# Helices on a response regulator: reading a minibinder interface

The surface this binder covers belongs to a two-component response regulator from Bradyrhizobium. Hydrophobic side chains from a helix lie beside a proline-containing loop, with acidic residues at both ends of the patch. A 66-residue minibinder lays two helices across it.

Target sequence: MIDAVRVLVVEDEALICSFIEDALSDGGFQACSVSSGEAALSTFCDGCEGCRALLTDVNLGDGITGWELARRIREITPGFPVVYMTSASAPDWKSQGVDGSVLIEKPFAPAQLAAAVSQLLDTRA

Starting binder: SLEEQLDAAERKFMAIKEIVEYYRDNIHKMSGEEQREARRIIREAKGRLQYYFKRFIRLKALIKAQ

The predicted pose of the binder on its target:
């Protein structure tokens, strides 16, 4: 895949991560996957130079949350596209989500995920 | 138990994913008849991937609610 847009994927459940990777691949994206917010920051800073969007679960276990991760990434790269994934409530997204982000509830269809990423990448240009 | 069902759903998902990856990686080497069959297999497998993804999410929610 030449010219595939790279997406930084943050998900601590292997099955969910695998489903996301497959959905993104079908949508023409390449996933750069990590399992924690701390690993995501390290990857973003060190080598995901070609990553054009963050796709993160809100609940990342014991470490920083997807909310904090997105804020930290936006401090480094203002306006960076963010998609949040959650099995919980949308009210936290309204208060904690970064501006212009998208929220997707689990479970989601593969096309729904790919469309959310594509839409953000198209509009932020 | 719910945890055993969760583990089983995950194993099923991963096995099906391997099937999809095999055909996706090799379809360009196949004859026209083989490609038609491979596409059919992939389509069916993706439906099963979605089923086990949804099942996994549901089982996790049930375990959390215990």
């Amino acid at each position: 895949m030449i010219d595939a847009v790279r997406v930084l994927v943050v998900e601590d459940e292997a099955l969910i991560c695998s489903f996301i990777e497959d959905a993104l691949s079908d949508g023409g994206f390449q996933a750069c996957s990590v399992s924690s917010g701390e690993a995501a920051l390290s990857t973003f800073c060190d080598g995901c130079e070609g990553c054009r969007a963050l796709l993160t679960d809100v609940n990342l276990g014991d470490g920083i949350t997807g909310w904090e991760l997105a804020r930290r990434i936006r401090e480094i790269t203002p306006g960076f596209p963010v998609v949040y994934m959650t099995s919980a409530s949308a009210p936290d997204w309204k208060s904690q989500g970064v501006d212009g982000s998208v929220l997707i509830e689990k479970p989601f269809a593969p096309a729904q995920l790919a469309a959310a990423v594509s839409q953000l990448l198209d509009t932020r240009a | 138990s719910l945890e055993e069902q969760l583990d089983a759903a995950e194993r099923k998902f991963m096995a099906i994913k391997e099937i999809v990856e095999y055909y996706r990686d090799n379809i360009h080497k196949m004859s026209g008849e083989e490609q038609r069959e491979a596409r059919r297999i992939i389509r069916e497998a993706k439906g099963r991937l979605q089923y086990y993804f949804k099942r996994f999410i549901r089982l996790k929610a049930l375990i959390k609610a215990q």

Every structure and every change in binding described here is computed, not measured. Each design is compared with the baseline, meaning the best design so far.

## The hydrophobic center

The first design changes F to M at position 53, in the binder's second helix. The original ring sits among target I16, F19, P107 and F108. In this binder, the substitution is predicted to reduce binding. M53 finds no lasting contact, and the binder adopts a different pose. A flexible methionine probably cannot span the target's helix and loop as a broad ring does. F53 stays.

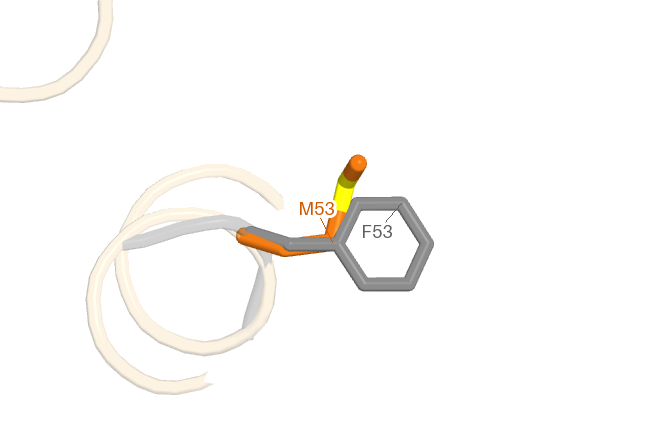
F to M at position 53, with the old binder laid onto the new pose and the old side chain gray, the new one orange and target residues blue, though none is near enough to draw here. These views use one predicted model apiece and draw its polar contacts as dashes; the discussion ignores those that don't recur across predictions.

On the first helix, the next design changes F to S at position 13, where the ring rests against target L15 and F19. Swapped into the baseline, serine is expected to impair binding severely. It makes no steady contact, the pose shifts, and binder E10 and M14 lose their hold around target A14 and L15. The damage seems to extend to how this stretch of helix sits, and the baseline stands.

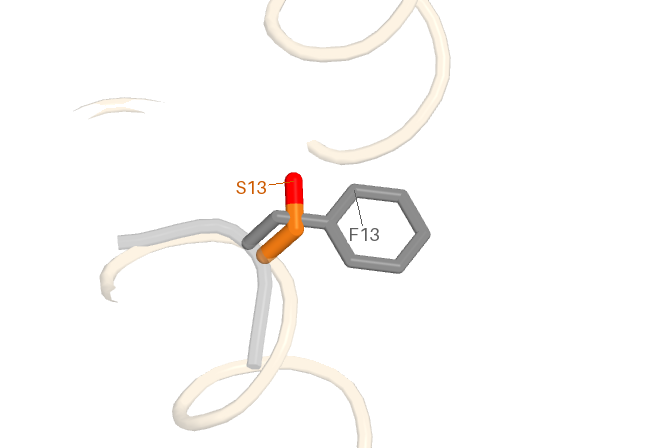
F to S at position 13, with the old binder laid onto the new pose and no target residue close enough to show.

Back on the second helix comes Q to F at position 50. The glutamine touches target F19 and P110. For this mutant, predicted binding is enhanced. F50 keeps both neighbors and also reaches target F108 and A109, suggesting that a large nonpolar ring covers this patch better than a polar amide. F50 joins the baseline.

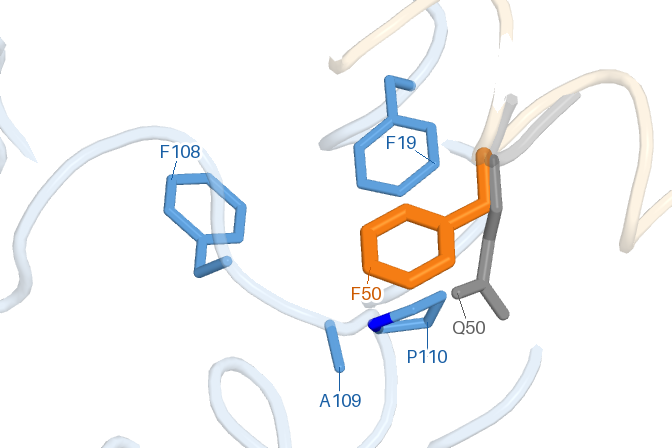
Q to F at position 50, beside target F19, F108, A109 and P110.

## The acidic edge

One design pairs E to V at position 21 with R to K at position 24, both in the first helix. Binder E21 has no steady target contact, while R24 forms a salt bridge with target D22 in the current baseline. Should the binder carry both substitutions, its affinity is expected to rise.

K24 pairs with target D22 and D26, and binder K17 trades a hydrogen bond to target S18 for a salt bridge to D22. V21 makes no steady contact, though removing a negative charge may help against an acidic surface. Neither substitution can be credited alone, and both are carried forward.

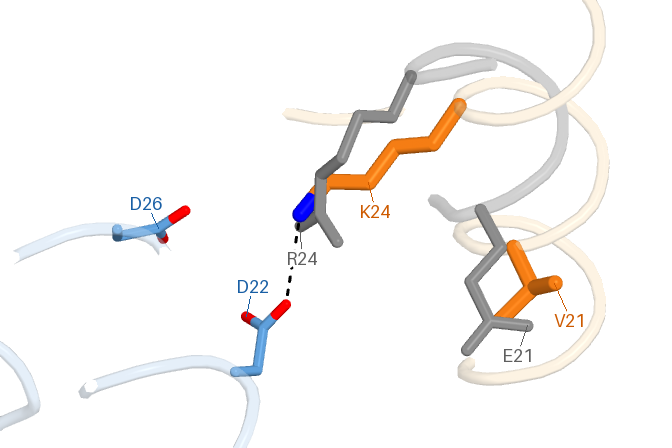
R to K at position 24 and E to V at position 21, with target D22 and D26.

## Around target L15 and I16

The next design changes F to N at position 53, replacing the ring that meets target I16, F19, P107 and F108. Asparagine is computed to be highly unfavorable for binding, and the binder can no longer be placed reliably. Taken with methionine, this suggests that the site needs the ring's shape as well as its nonpolar character. The baseline keeps F53.

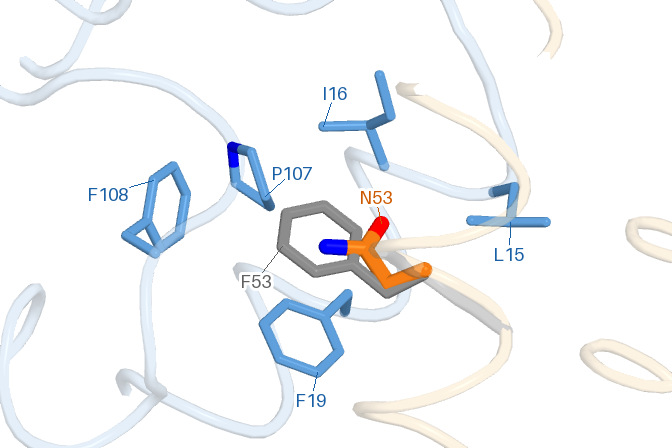
F to N at position 53, laid onto the earlier pose, with target L15, I16, F19, P107 and F108.

Another changes F to L at position 13, whose ring now lies against target L15, S18 and F19. In this variant, the binder's modelled hold is much weaker. L13 only grazes target L15, and binder M14 loses its contact with that residue. Hydrophobicity alone appears insufficient to keep this region seated, and leucine is not kept.

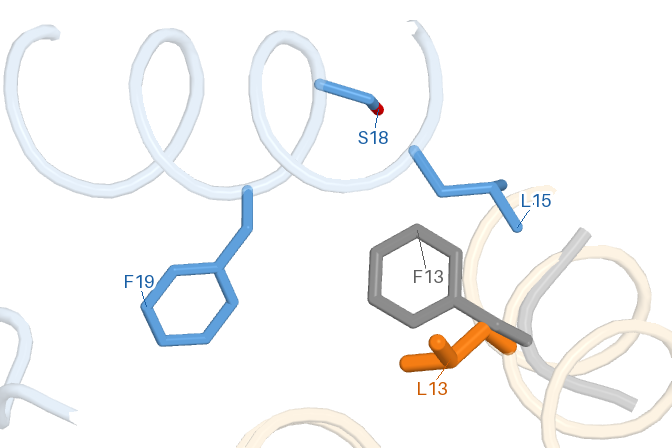
F to L at position 13, with target L15, S18 and F19.

Changing I to V at position 57 trims one carbon from a second-helix side chain that touches target I16, K106 and P107. In this binder, the trim leaves predicted binding about the same. V57 keeps the two loop contacts but no longer reaches target I16. Elsewhere, binder K17 gains a hydrogen bond to target S18, and binder K24 loses its bridge to target D22. The extra reach seems dispensable, but the baseline retains I57.

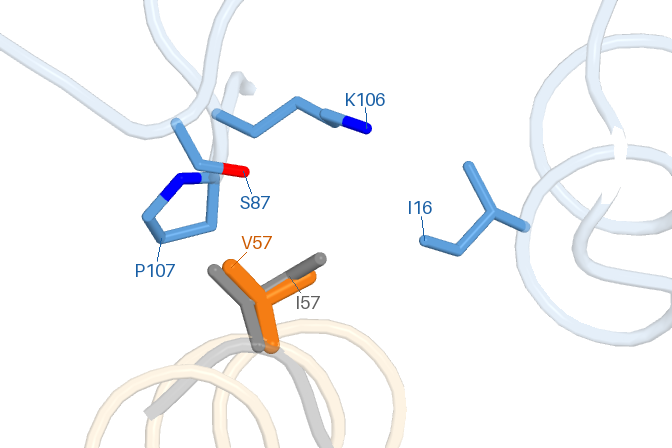
I to V at position 57, with target I16, S87, K106 and P107.

## Where nonpolar and charged surfaces meet

Next, F to E at position 13 accompanies K to L at position 24. The ring covers target L15, S18 and F19, and the lysine bridges to target D22 and D26. Swapped into the baseline, the pair sharply impairs computed binding. Neither new residue holds a contact, and the binder sits differently. An acid near a hydrophobic patch and the loss of salt bridges could each contribute. Both substitutions are dropped.

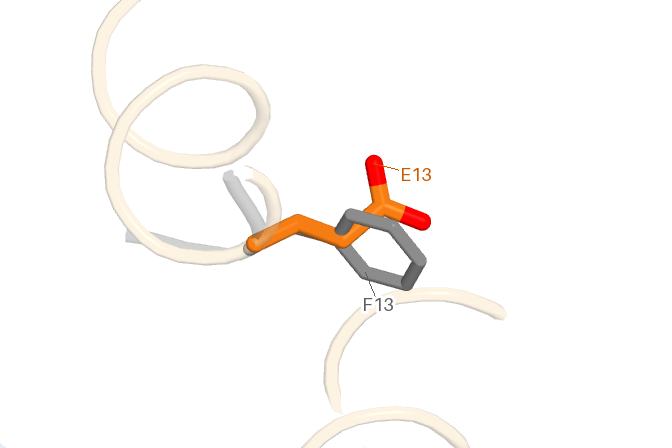
F to E at position 13, with the old binder laid onto the new pose and no target residue within drawing range.

On the second helix, K to M at position 54 comes with F to E at position 56. Binder K54 leans on target P107, and F56 on target E13, L15 and I16. The double mutant's predicted binding is greatly diminished, with no dependable pose. Glutamate plausibly suits neither the nonpolar neighbors nor the charge of target E13, though its effect cannot be separated from the methionine's. The baseline is unchanged.

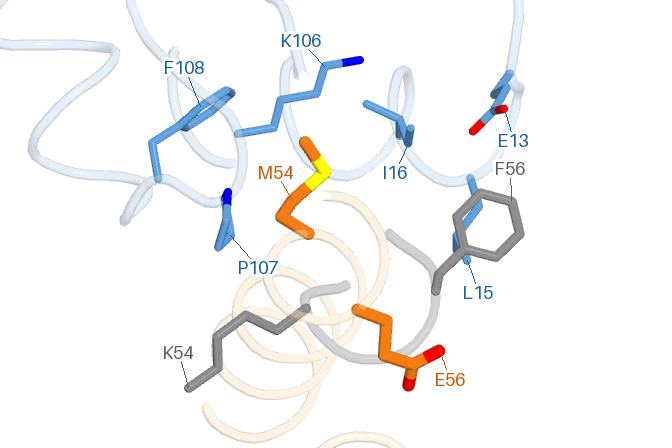
K to M at position 54 and F to E at position 56, with target E13, L15, I16, K106, P107 and F108.

Near the end of that helix, a design combines K to H at position 60 with K to Y at position 64. Binder K60 lies against target E13 and forms a salt bridge with it, while K64 has no regular partner. With both substitutions, affinity is expected to fall steeply, and the binder's placement becomes uncertain. Histidine is mostly uncharged at neutral pH, so a lost bridge is one possible cause, but tyrosine may also matter. Neither is kept.

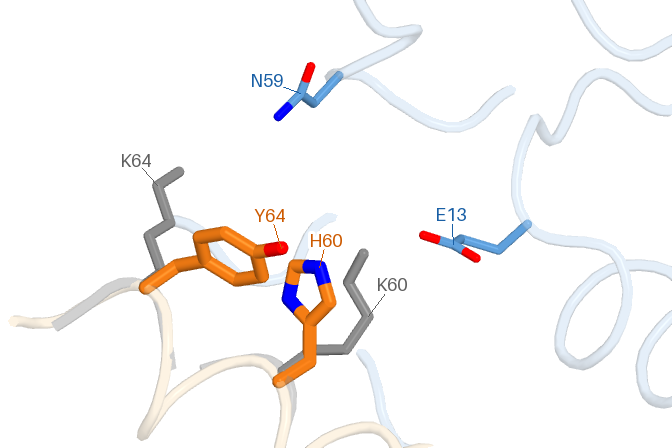
K to H at position 60 and K to Y at position 64, laid onto the earlier pose, with target E13 and N59.

The following design changes F to Q at position 50 and K to S at position 60. The ring contacts target F19, F108, A109 and P110, and the lysine pairs with target E13. The combination is strongly unfavorable for modelled binding. The pose changes, leaving both new residues without stable contacts. Glutamine already ranks below phenylalanine here, and removing the salt bridge may compound the cost. The baseline stands.

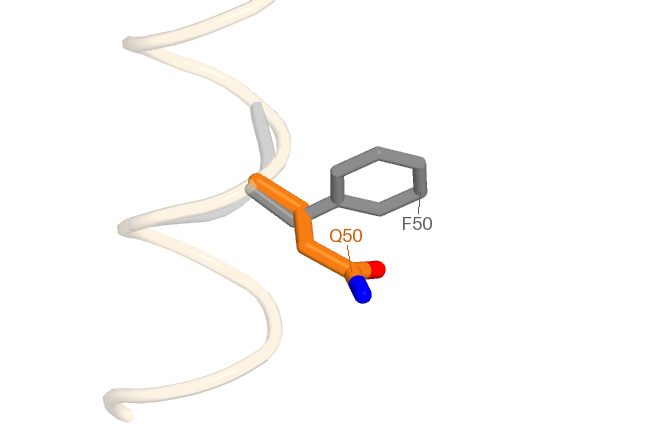
F to Q at position 50, with the old binder laid onto the new pose and no target residue near enough to appear.

Across the interface, K to A at position 17 is paired with K to H at position 46. Binder K17 bridges to target D22 from the first helix, and K46 to target D22 and D26 from the second. In this variant, the predicted hold is far weaker, and no trustworthy pose emerges. The aspartates probably need positive partners, although the two lysines' shares are unresolved. Both lysines stay.

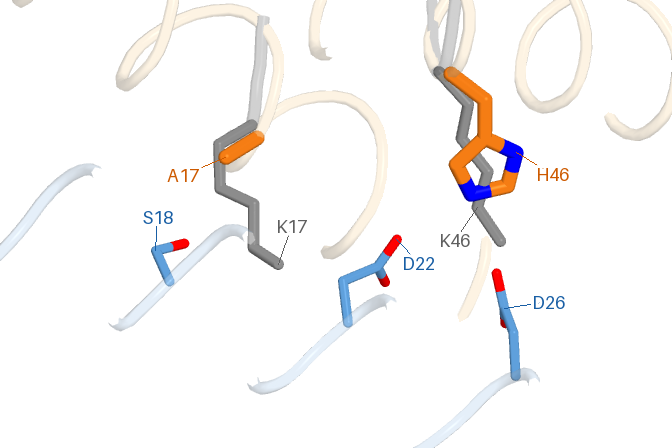
K to H at position 46 and K to A at position 17, laid onto the earlier pose, with target S18, D22 and D26.

Another design joins F to S at position 50 with K to H at position 60, replacing the ring on target F19, F108, A109 and P110 and the lysine on target E13. In this binder, the pair greatly reduces predicted binding. S50 touches only target F19, and H60 makes a hydrogen bond to target E13 in place of the salt bridge. Binder K17 gains a hydrogen bond to target S18, apparently too little to offset the lost coverage and charge. Neither substitution is retained.

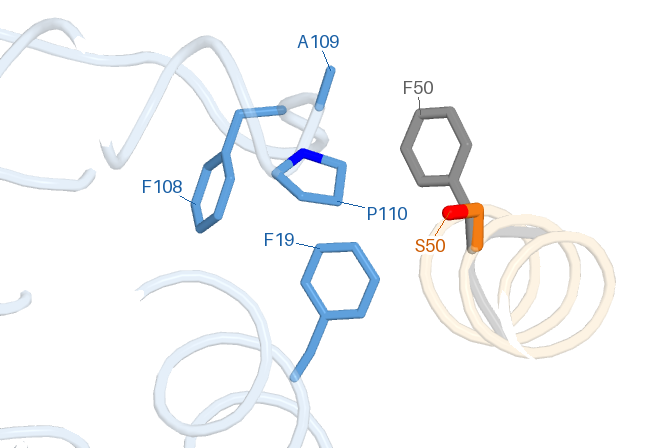
F to S at position 50, with target F19, F108, A109 and P110.

## On either side of target F19

In the first helix, F to G at position 13 comes with I to S at position 16. Binder F13 touches target L15, S18 and F19, while binder I16 has no steady target contact. Swapped into the baseline, the pair is predicted to boost binding, and both substitutions are carried forward.

G13 merely brushes target L15, and S16 has no lasting partner. Binder K17 gives up target D22 to settle against target S18 and hydrogen-bond to its backbone. Binder E10 leaves target L15 and sits near the like charge of target E13, while binder F50 loses target F108. These contacts do not explain the gain. The ring at position 13 is evidently dispensable in this combination, but neither substitution is tested alone.

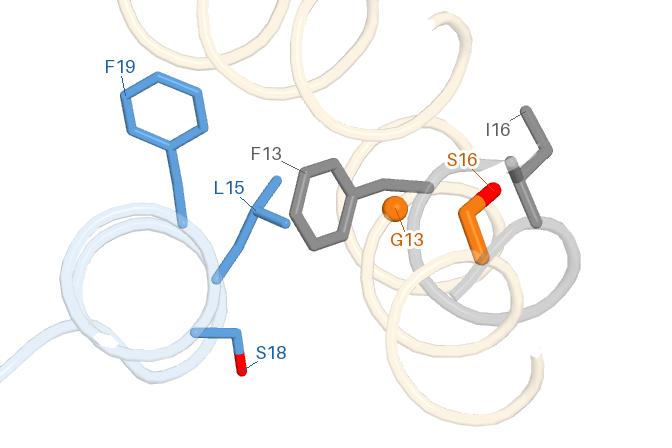
F to G at position 13 and I to S at position 16, with target L15, S18 and F19.

From this baseline comes F to K at position 50, where the ring now meets target F19, A109 and P110. The mutant's computed binding is diminished. K50 retains only target F19, although binder K46 gains a salt bridge to target D22. A slender, charged side chain probably covers the alanine and proline poorly, and F50 stays.

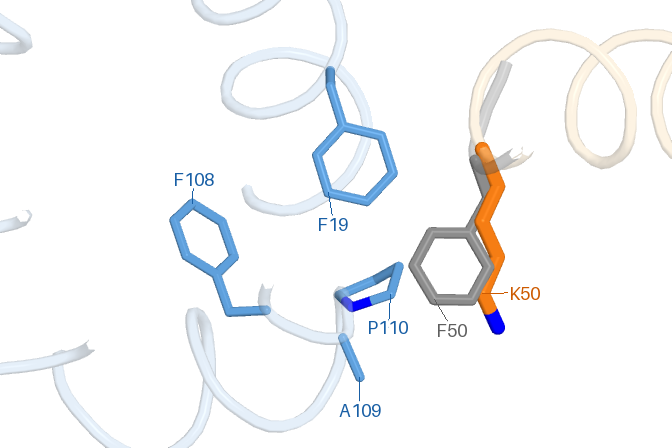
F to K at position 50, with target F19, F108, A109 and P110.

Two neighbors change next: L to T at position 49 and F to L at position 50. Binder L49 rests on target F19 and D22, and F50 on target F19, A109 and P110. Should the binder carry both, its affinity is predicted to drop a long way. T49 scarcely reaches target F19, which is also the only contact left to L50. Thinner packing around that residue likely outweighs a new hydrogen bond from binder K17 to target S18. The pair is set aside.

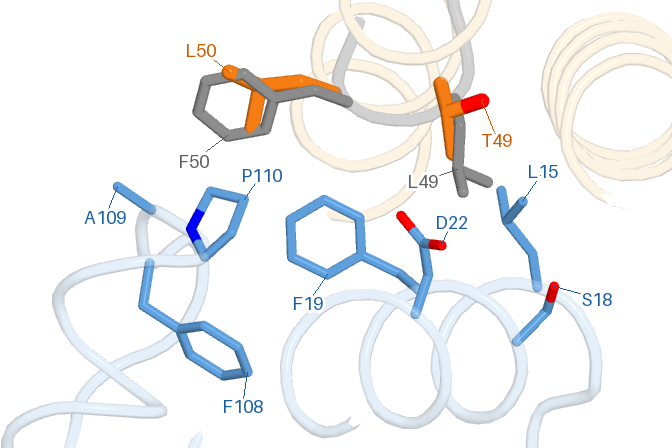
F to L at position 50 and L to T at position 49, with target L15, S18, F19, D22, F108, A109 and P110.

On the first helix, E to F at position 10 accompanies M to S at position 14. Binder E10 sits near the like charge of target E13, and M14 lies over target A14 and L15. Together the substitutions are unfavorable for predicted binding. F10 takes up contact with target A14 and L15, while S14 only skims L15. The new ring may not make up for the methionine, even with the charge repulsion gone. Neither is adopted.

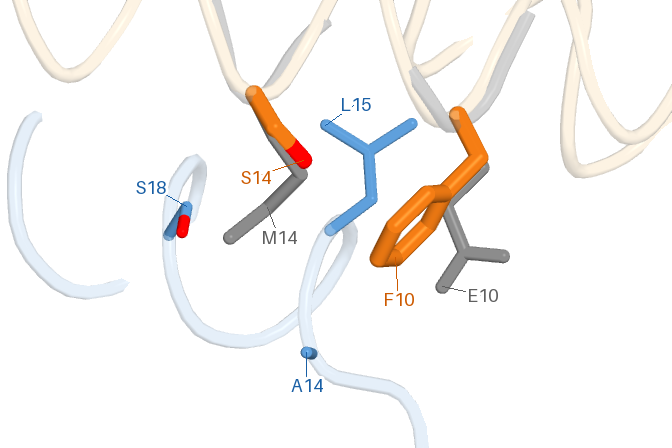
E to F at position 10 and M to S at position 14, with target A14, L15 and S18.

Changing F to V at position 50 puts a short, branched side chain where the ring touches target F19, A109 and P110. In this variant, the modelled hold is weaker. V50 reaches only target F19, which suggests that this position needs reach as well as hydrophobicity. The baseline keeps F50.

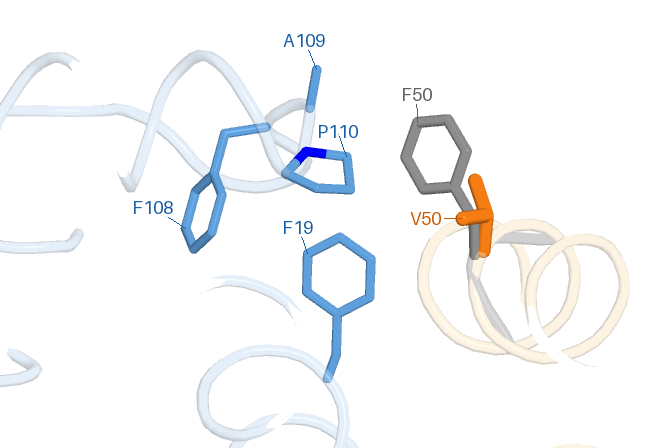
F to V at position 50, with target F19, F108, A109 and P110.

## The whole interface

The best design carries F to G at position 13, I to S at position 16, E to V at position 21, R to K at position 24 and Q to F at position 50. Its predicted binding is far better than the starting binder's, and its interface is modelled with confidence.

Final binder: SLEEQLDAAERKGMASKEIVVYYKDNIHKMSGEEQREARRIIREAKGRLFYYFKRFIRLKALIKAQ

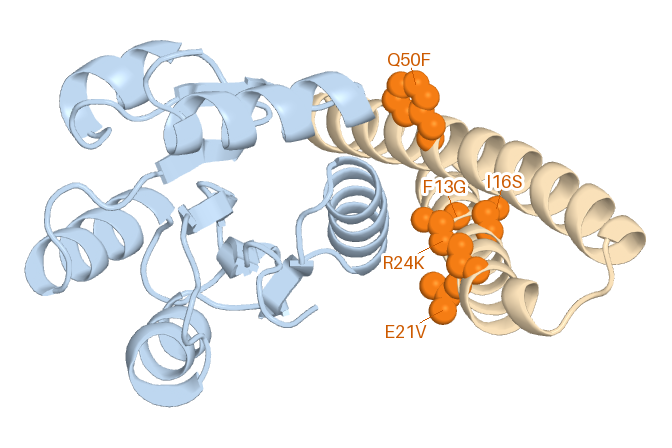
The final complex, with the target pale blue, the binder pale orange and the side chains that differ from the start as orange spheres.

The predictions favor an aromatic center on the binder's second helix. F53 spans target I16, F19, P107 and F108, and F50 reaches from target F19 to A109 and P110. Every design that replaces either ring ranks lower. Binder M14, L49 and F56 extend the nonpolar surface and seem best kept hydrophobic, though that evidence comes from paired substitutions. Position 57 accepts isoleucine or valine. Position 13 follows no simple size rule: serine and leucine fare badly, yet glycine is favored when paired with serine at position 16.

Around this center, the predictions favor positive charge. Binder K24 and K46 meet the target's D22 and D26 patch, binder K17 pairs with target E21 in the final model, and binder K60 meets target E13. The changes to avoid, on this computed evidence, are shrinking the central rings, putting polar or charged side chains in their place, and stripping away the lysines that face the acidic edges.